Antibody variants against an archaeal PadR domain

The target was an archaeal protein containing the N-terminal domain of a PadR transcription regulator.

Target sequence: MVKNHLDLIILRLLKSKPRWGYEVNLEIRDRFKVYLSAGTLYPLLHSMEEKGYLQAVWEAEGGRGRKVYRITPRGEEFLTAGARAAEEFLRRIQYEAEIGPFQQKHV

The site had two parts. A largely helical face included Trp20, Tyr22, Ala38 and Tyr42. Beside it, a pair of strands running from Trp58 to Lys67 turned through a glycine-rich tip and presented Glu61 and Arg64.

The binder was an antibody Fv, numbered here sequentially along each chain.

Starting design: VH: QVQLVQSGAEVKKPGASVKVSCKASGYTFTSYRMNWVRQAPGQGLEWMGEIIPEIGLPYYDEKFQGRVTMTRDTSISTAYMELSRLRSDDTAVYYCARGENKKKPTDDYWGQGTTVTVSS VL: DIQMTQSPSFLSASVGDRVTITCRASQSIVNFLAWYQQKPEKAPKRLIYKASNLDSGVPSRFSGSGSGTEFTLTISSLQPEDFATYYCQQLNDLPITFGQGTKLEIK

Folding the sequences together gives this model.
Amino acid sequence: MVKNHLDLIILRLLKSKPRWGYEVNLEIRDRFKVYLSAGTLYPLLHSMEEKGYLQAVWEAEGGRGRKVYRITPRGEEFLTAGARAAEEFLRRIQYEAEIGPFQQKHV
Amino acid sequence: QVQLVQSGAEVKKPGASVKVSCKASGYTFTSYRMNWVRQAPGQGLEWMGEIIPEIGLPYYDEKFQGRVTMTRDTSISTAYMELSRLRSDDTAVYYCARGENKKKPTDDYWGQGTTVTVSS
Amino acid sequence: DIQMTQSPSFLSASVGDRVTITCRASQSIVNFLAWYQQKPEKAPKRLIYKASNLDSGVPSRFSGSGSGTEFTLTISSLQPEDFATYYCQQLNDLPITFGQGTKLEIK
């Protein structure tokens, strides 16, 4: 489930505040206990940047630059639509559970 | 004060692996990135990757992805670089170098280098 | 990946000369560039960080300038101990990359 929704999770994390790639990886690990390699996370961030869902802002880290990612308005729209779709899916599953044969077994 | 001391020279056959160590002293090991850079004879500097020692998170240059593993042991302030499936063109001097993490730009520190020779 | 191209690859100059080495980035690296000096069989030594900041203990005849994609290292009055190979390094984005080097020979 978490891996199928990584883009929505990343957008949700970036909606709360801008984050650099290591911070995104740490938050996913801490909140969802999913350990992503750099070879998985950074191509996804790049793809989302190309799609216009997030943008990189450069900050200094000593003598080194780092990309800090921010959610864009297009990214917020995608997150809202994705969250709405996930909510509707859960509502339909919950409805089936309430009136289906398993409901009788759980009472 | 700050020192990065690397393990000794190694001679390997093609197909083998090598693991180079880099022991740090004189600073808080977990506060800085550790870089690995190599230099083949007569060639330029080639960045291999980095690790954040606090969390053990590496990033590798794509040229080495699948063959390199960068790790560390924070209890002994030591970083490691392992390169597998060695080829003759992996013959080089391998350096560890302290990198930036969240500190102001400060002093530059490199290990003494480790010569790895890959020959049949 | 950000490619760093140095020019010239080889330079021959006399003691007392003013020497300039140029480094070009394939895309903007802001000012996240370092210059290194390397003598035979020695580890590199950083001279300049953030394009123009002189490292501690580096002689004042060394200076760096530039931003964006074009950078220079200048030695205002070449000394015999400046015989070495010089590298630029971008630290703007991963992977970190070096220029191919400039070998400085003193006549």

All structures and binding outcomes below were computed, and none was measured in an experiment. Each mutant was made from, and compared with, the working design, meaning the best design up to that point.

1. Asparagine in place of heavy-chain Lys103, in CDR-H3, reduced predicted binding. The lysine had made a backbone-to-backbone hydrogen bond with target Gly62, and the mutant could not be placed confidently on the target. Asparagine has the same backbone groups, so that bond alone did not explain the loss.

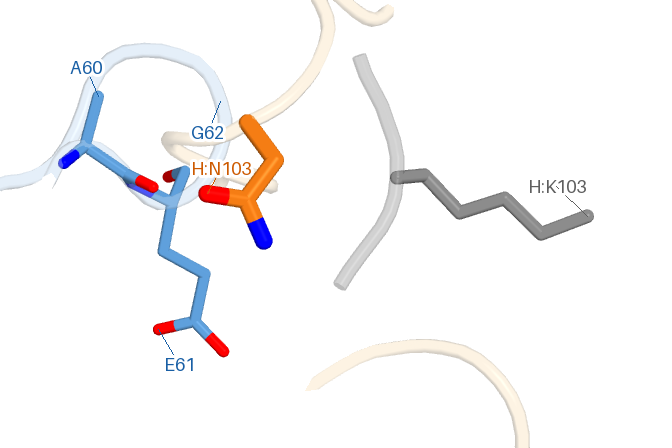
Asparagine (orange) in place of heavy-chain Lys103 (gray), overlaid on the earlier pose, with target Ala60, Glu61 and Gly62 in blue. Dashes in these pictures mark polar contacts in a single prediction; the text goes by what most predictions agree on, which may be fewer bonds.

2. With lysine in place of heavy-chain Arg33, in CDR-H1, predicted binding was reduced. The arginine had formed a salt bridge with target Glu61 and rested against Trp20 and the like-charged Arg64. The mutant gave no reliable pose. Since lysine kept the charge, arginine's reach and flat guanidinium group probably mattered.

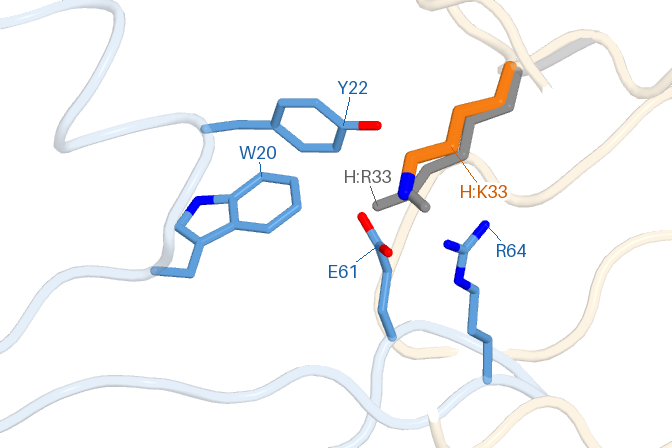
Lysine in place of heavy-chain Arg33, overlaid on the earlier pose near target Trp20, Glu61 and Arg64.

3. Threonine in place of light-chain Leu91, in CDR-L3, reduced predicted binding. Leucine had lain against target Arg64 while its backbone hydrogen-bonded to that of Gly65. The mutant's placement was uncertain, but the shorter, more polar threonine may have covered the arginine less well.

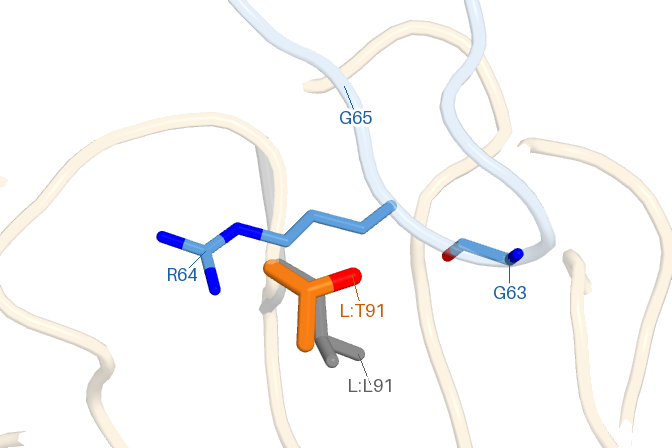
Threonine in place of light-chain Leu91, overlaid on the earlier pose near target Arg64 and Gly65.

4. Putting threonine in place of heavy-chain Glu50, in CDR-H2, reduced predicted binding. Glutamate had supplied a salt bridge to target Arg64 and a hydrogen bond to Tyr22. No dependable complex emerged with threonine, which is uncharged and was probably too short to reach these partners.

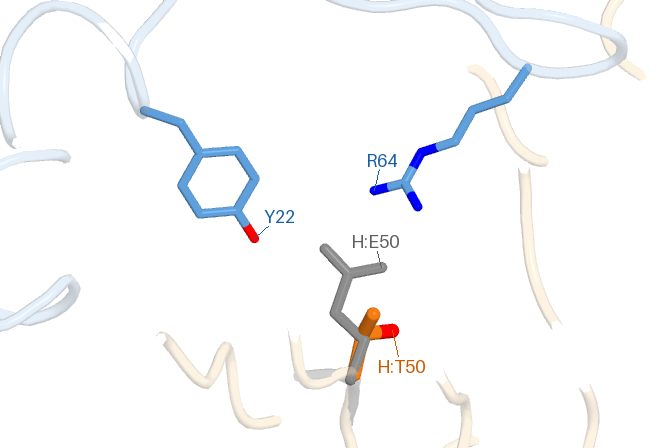
Threonine in place of heavy-chain Glu50, overlaid on the earlier pose near target Tyr22 and Arg64.

5. This mutant combined asparagine in place of heavy-chain Arg33 with leucine in place of heavy-chain Tyr59, and predicted binding was reduced. It gave up both the charge that had paired with target Glu61 and the CDR-H2 ring that had met target Ala38 and Tyr42. Its pose was uncertain, and the effects of the two swaps could not be separated.

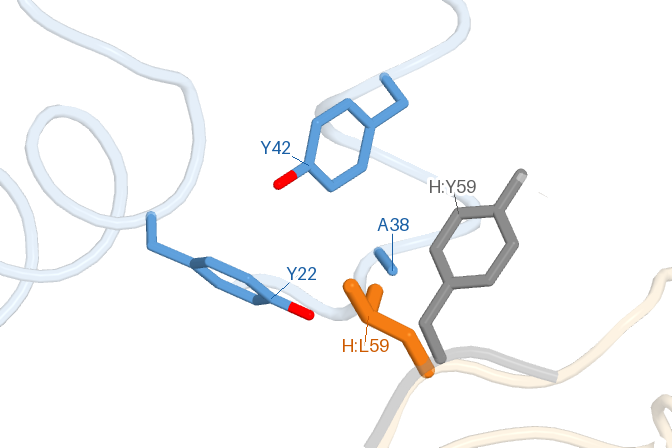
Leucine in place of heavy-chain Tyr59, overlaid on the earlier pose near target Ala38 and Tyr42.

6. Asparagine in place of light-chain Phe32, in CDR-L1, reduced predicted binding. The ring had covered target Ala60, Gly63, Arg64 and Gly65. Glycines leave the backbone exposed, offering a surface on which a flat ring can lie. The mutant had no trustworthy pose, and its small polar amide was presumably a poor substitute.

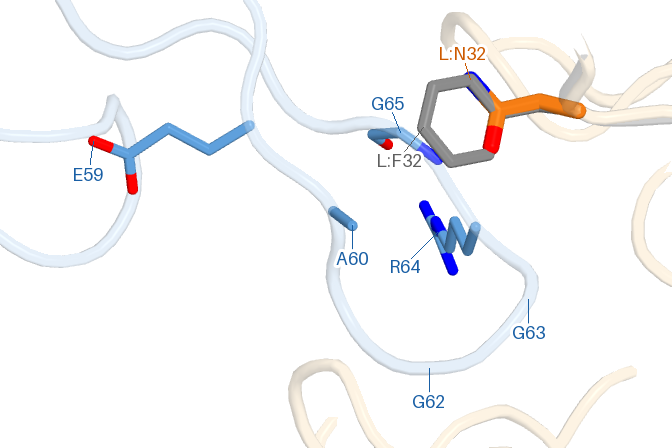
Asparagine in place of light-chain Phe32, overlaid on the earlier pose near target Ala60, Gly63, Arg64 and Gly65.

7. With leucine in place of light-chain Phe32, predicted binding was reduced, and the complex could not be modelled with confidence. Leucine kept the position nonpolar. Taken with the asparagine result, this suggested that the target's turn favored the breadth and flatness of a ring over hydrophobicity alone.

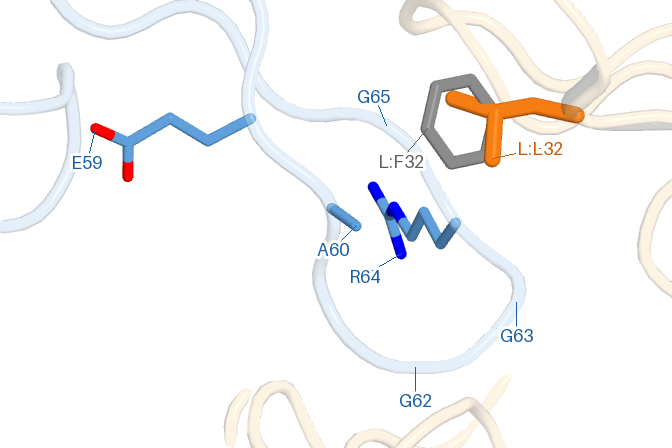
Leucine in place of light-chain Phe32, overlaid on the earlier pose near target Ala60, Gly63, Arg64 and Gly65.

8. Isoleucine in place of light-chain Leu91 reduced predicted binding and left the pose unresolved. Isoleucine matches leucine in size but, like threonine, branches next to the backbone. That shape may have disturbed the fit against target Arg64 or the backbone bond to Gly65.

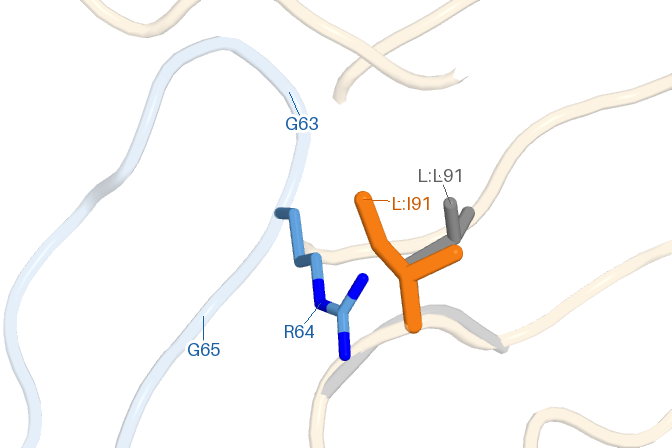
Isoleucine in place of light-chain Leu91, overlaid on the earlier pose near target Arg64 and Gly65.

9. For glutamate in place of light-chain Leu91, predicted binding was reduced. An acid might in principle have paired with target Arg64, but no convincing pose supported this. The threonine, isoleucine and glutamate swaps together pointed to a preference for leucine's particular nonpolar shape.

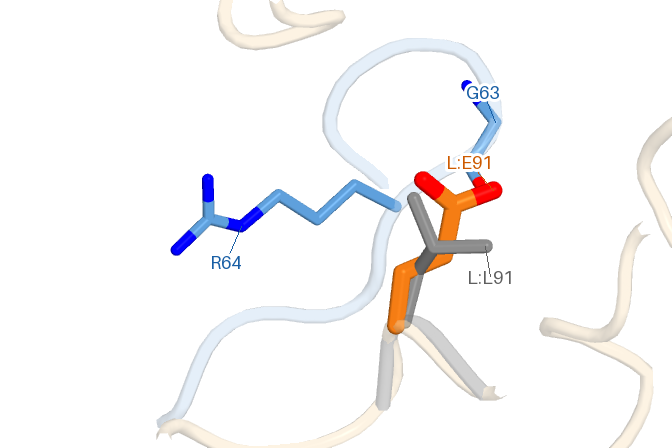
Glutamate in place of light-chain Leu91, overlaid on the earlier pose near target Gly63 and Arg64.

10. Leucine in place of light-chain Asn92, in CDR-L3, greatly improved predicted binding. Asparagine had only grazed target Trp58 and Gly65, whereas leucine settled against Trp58. Covering the broad indole ring with a nonpolar side chain was the likely benefit. This mutant replaced the start as the working design.

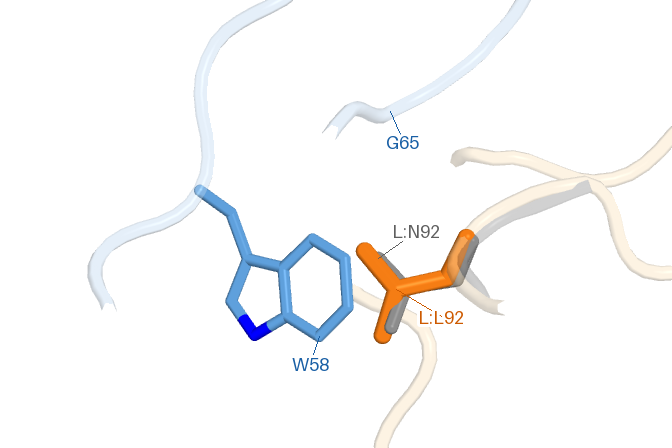
Leucine in place of light-chain Asn92, with target Trp58 and Gly65.

11. Glycine in place of heavy-chain Ile52, together with aspartate in place of heavy-chain Lys104, reduced predicted binding. In CDR-H2, isoleucine had leaned on target Trp20 and Tyr22, while glycine scarcely reached Tyr22. In CDR-H3, lysine had brushed target Gly62, and aspartate found no steady partner. The CDR-H2 backbone gained hydrogen bonds to target Tyr22, but heavy-chain Glu50 lost its own, and backbone bonds to target Arg29 and Gly62 disappeared. Poorer packing was a plausible cause, though neither swap was tested alone.

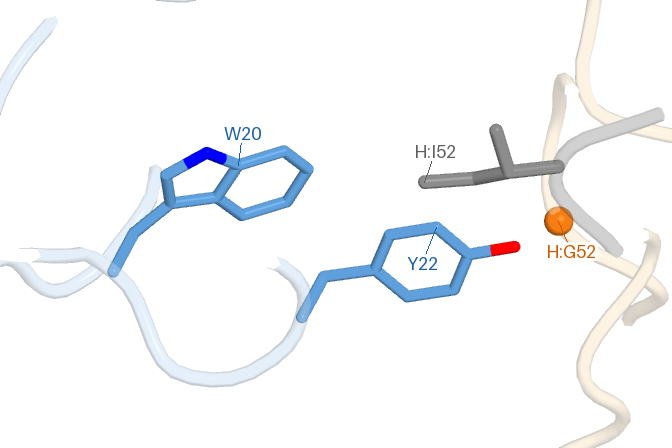
Glycine in place of heavy-chain Ile52, with target Trp20 and Tyr22.

12. Two CDR-L3 swaps, isoleucine in place of light-chain Asp93 and leucine in place of light-chain Ile96, sharply reduced predicted binding. The new residues still met target Trp58 and Arg64, respectively. The binder shifted, however, and heavy-chain Ile55, Leu57 and Tyr59 lost their respective contacts with target Tyr22, Asn25 and Tyr42. Changes beside the strands had apparently loosened the fit on the helical face.

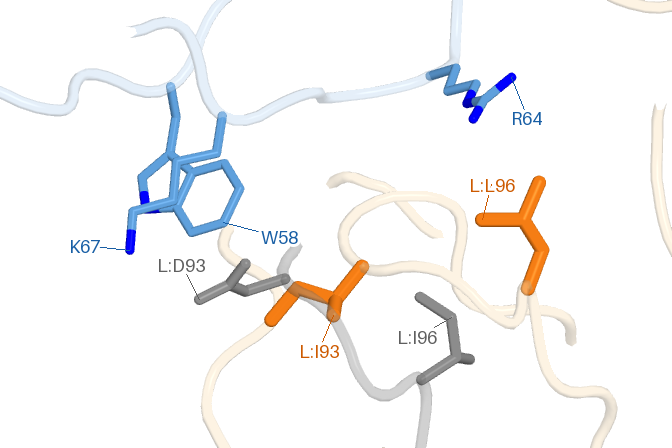
Isoleucine in place of light-chain Asp93 and leucine in place of light-chain Ile96, with target Trp58, Arg64 and Lys67.

13. Tyrosine in place of light-chain Leu94, in CDR-L3, reduced predicted binding. Leucine had hardly reached target Arg64. Tyrosine lay against Tyr42 and Arg64 and hydrogen-bonded to the latter, while light-chain Asp93 gained a salt bridge to target Lys67. Yet heavy-chain Glu50 lost its bond to target Tyr22, and heavy-chain Ile55 came away from target Leu26. Those losses may have outweighed the gains, although the contacts gave no clear explanation.

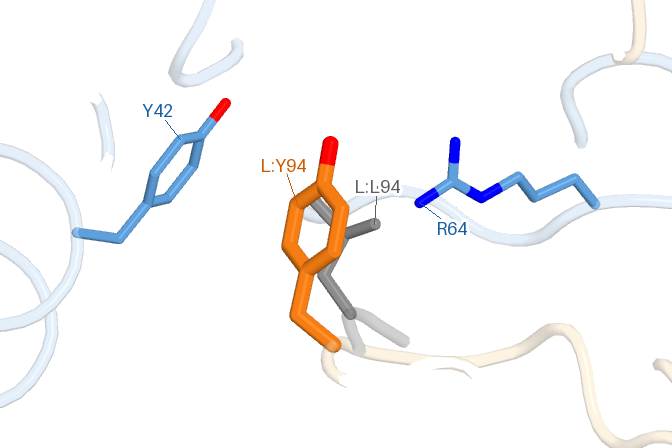
Tyrosine in place of light-chain Leu94, with target Tyr42 and Arg64.

14. Phenylalanine in place of heavy-chain Ile52, together with tryptophan in place of heavy-chain Leu57, improved predicted binding. Phenylalanine kept the contacts with target Trp20 and Tyr22. Where leucine had met only target Tyr22 and Asn25, tryptophan also spread over Gly21, Tyr35, Ser37, Ala38, Leu41 and Tyr42 and hydrogen-bonded to the backbone of Leu36. Heavy-chain Glu54 and Glu100 gained hydrogen bonds to target Tyr22 and the Gly63 backbone, respectively, and light-chain Leu94 now reached target Tyr42. The contacts lost in mutant 13 were lost here too, so they seemed dispensable in this setting. Broader coverage of the helical face probably helped, but neither CDR-H2 swap could be credited alone. Both entered the working design.

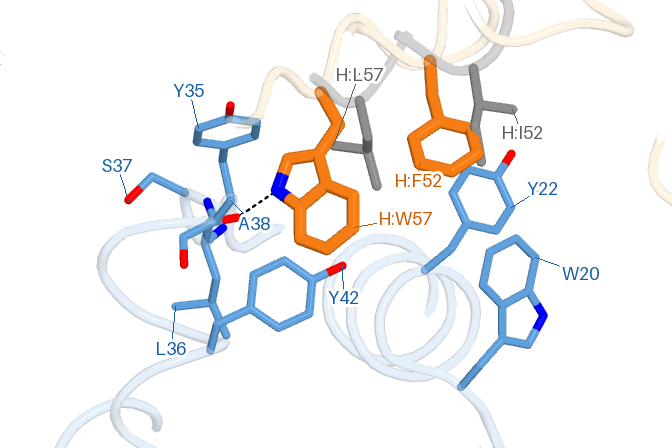
Phenylalanine in place of heavy-chain Ile52 and tryptophan in place of heavy-chain Leu57, with target Trp20, Tyr22, Leu36 and Tyr42.

15. Tyrosine in place of light-chain Leu94, made on this background, improved predicted binding and was kept. Both the old and new side chains rested on target Tyr42, so the contacts did not account for the gain, though a ring may have fitted better. The contrast with mutant 13 suggested that the swap's value depended on the altered CDR-H2, whose Trp57 touched the same target tyrosine.

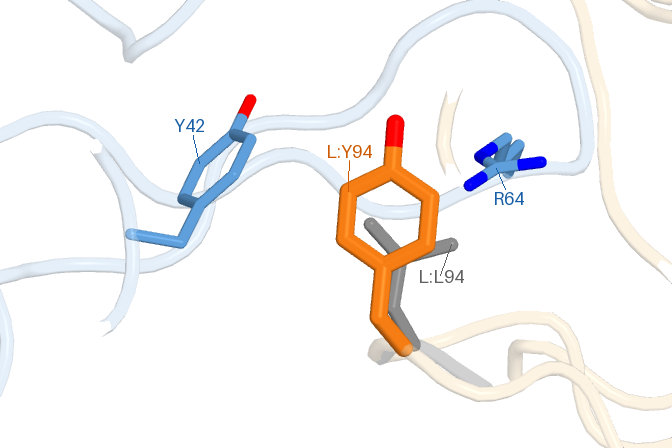
Tyrosine in place of light-chain Leu94, beside target Tyr42 and Arg64.

16. With lysine in place of heavy-chain Arg33 and glutamate in place of light-chain Asp93, predicted binding was greatly reduced. Arginine had paired with target Glu61 and lain against Arg64, while aspartate had touched Trp58. Both charges were preserved, yet no reliable pose emerged. The lysine swap had been unfavorable alone in mutant 2 and probably contributed here, while the part played by glutamate remained unknown.

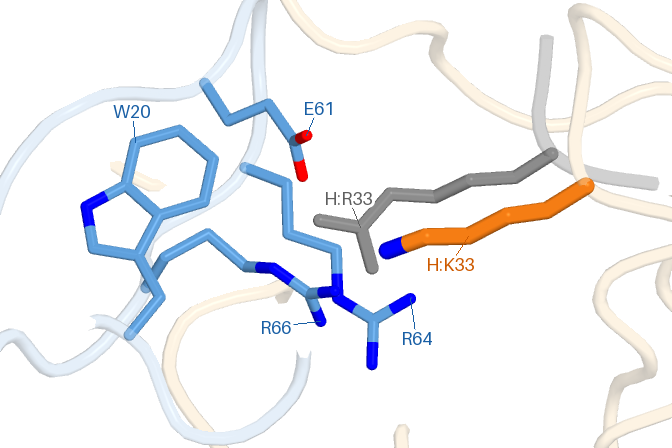
Lysine in place of heavy-chain Arg33, with target Trp20, Glu61 and Arg64.

The best design overall was mutant 15, which differed from the start by heavy-chain Phe52 and Trp57 and light-chain Leu92 and Tyr94. Its predicted binding was greatly improved over the start, and its interface was modelled with moderate confidence.

Final design: VH: QVQLVQSGAEVKKPGASVKVSCKASGYTFTSYRMNWVRQAPGQGLEWMGEIFPEIGWPYYDEKFQGRVTMTRDTSISTAYMELSRLRSDDTAVYYCARGENKKKPTDDYWGQGTTVTVSS VL: DIQMTQSPSFLSASVGDRVTITCRASQSIVNFLAWYQQKPEKAPKRLIYKASNLDSGVPSRFSGSGSGTEFTLTISSLQPEDFATYYCQQLLDYPITFGQGTKLEIK

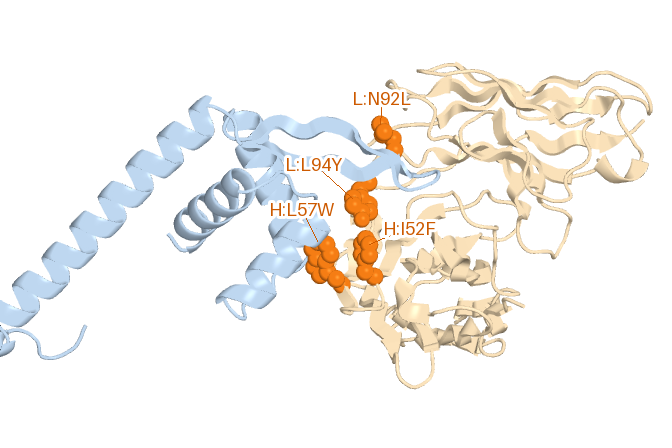
The final complex, with the target pale blue, the binder pale orange and the side chains that differ from the start as orange spheres.

On the target's helical face, the predictions favored aromatic side chains: heavy-chain Phe52 and Trp57 as a pair around target Tyr22, with heavy-chain Tyr59 retained. Light-chain Tyr94, against target Tyr42, was favored only once that pair was present. Along the strands they favored close nonpolar fits, with light-chain Leu92 on target Trp58, light-chain Leu91 against target Arg64, and the ring of light-chain Phe32 across the glycine-rich turn. The preferred charged partners were heavy-chain Arg33 for target Glu61 and heavy-chain Glu50 for target Arg64.

The predictions argued against smaller side chains at heavy-chain 33 and 50 or light-chain 32, against polar residues at light-chain 91, and against asparagine at heavy-chain 103. Even swaps that looked conservative, such as lysine at heavy-chain 33 or isoleucine at light-chain 91, were disfavored, so this site appeared to select for shape as well as charge and hydrophobicity.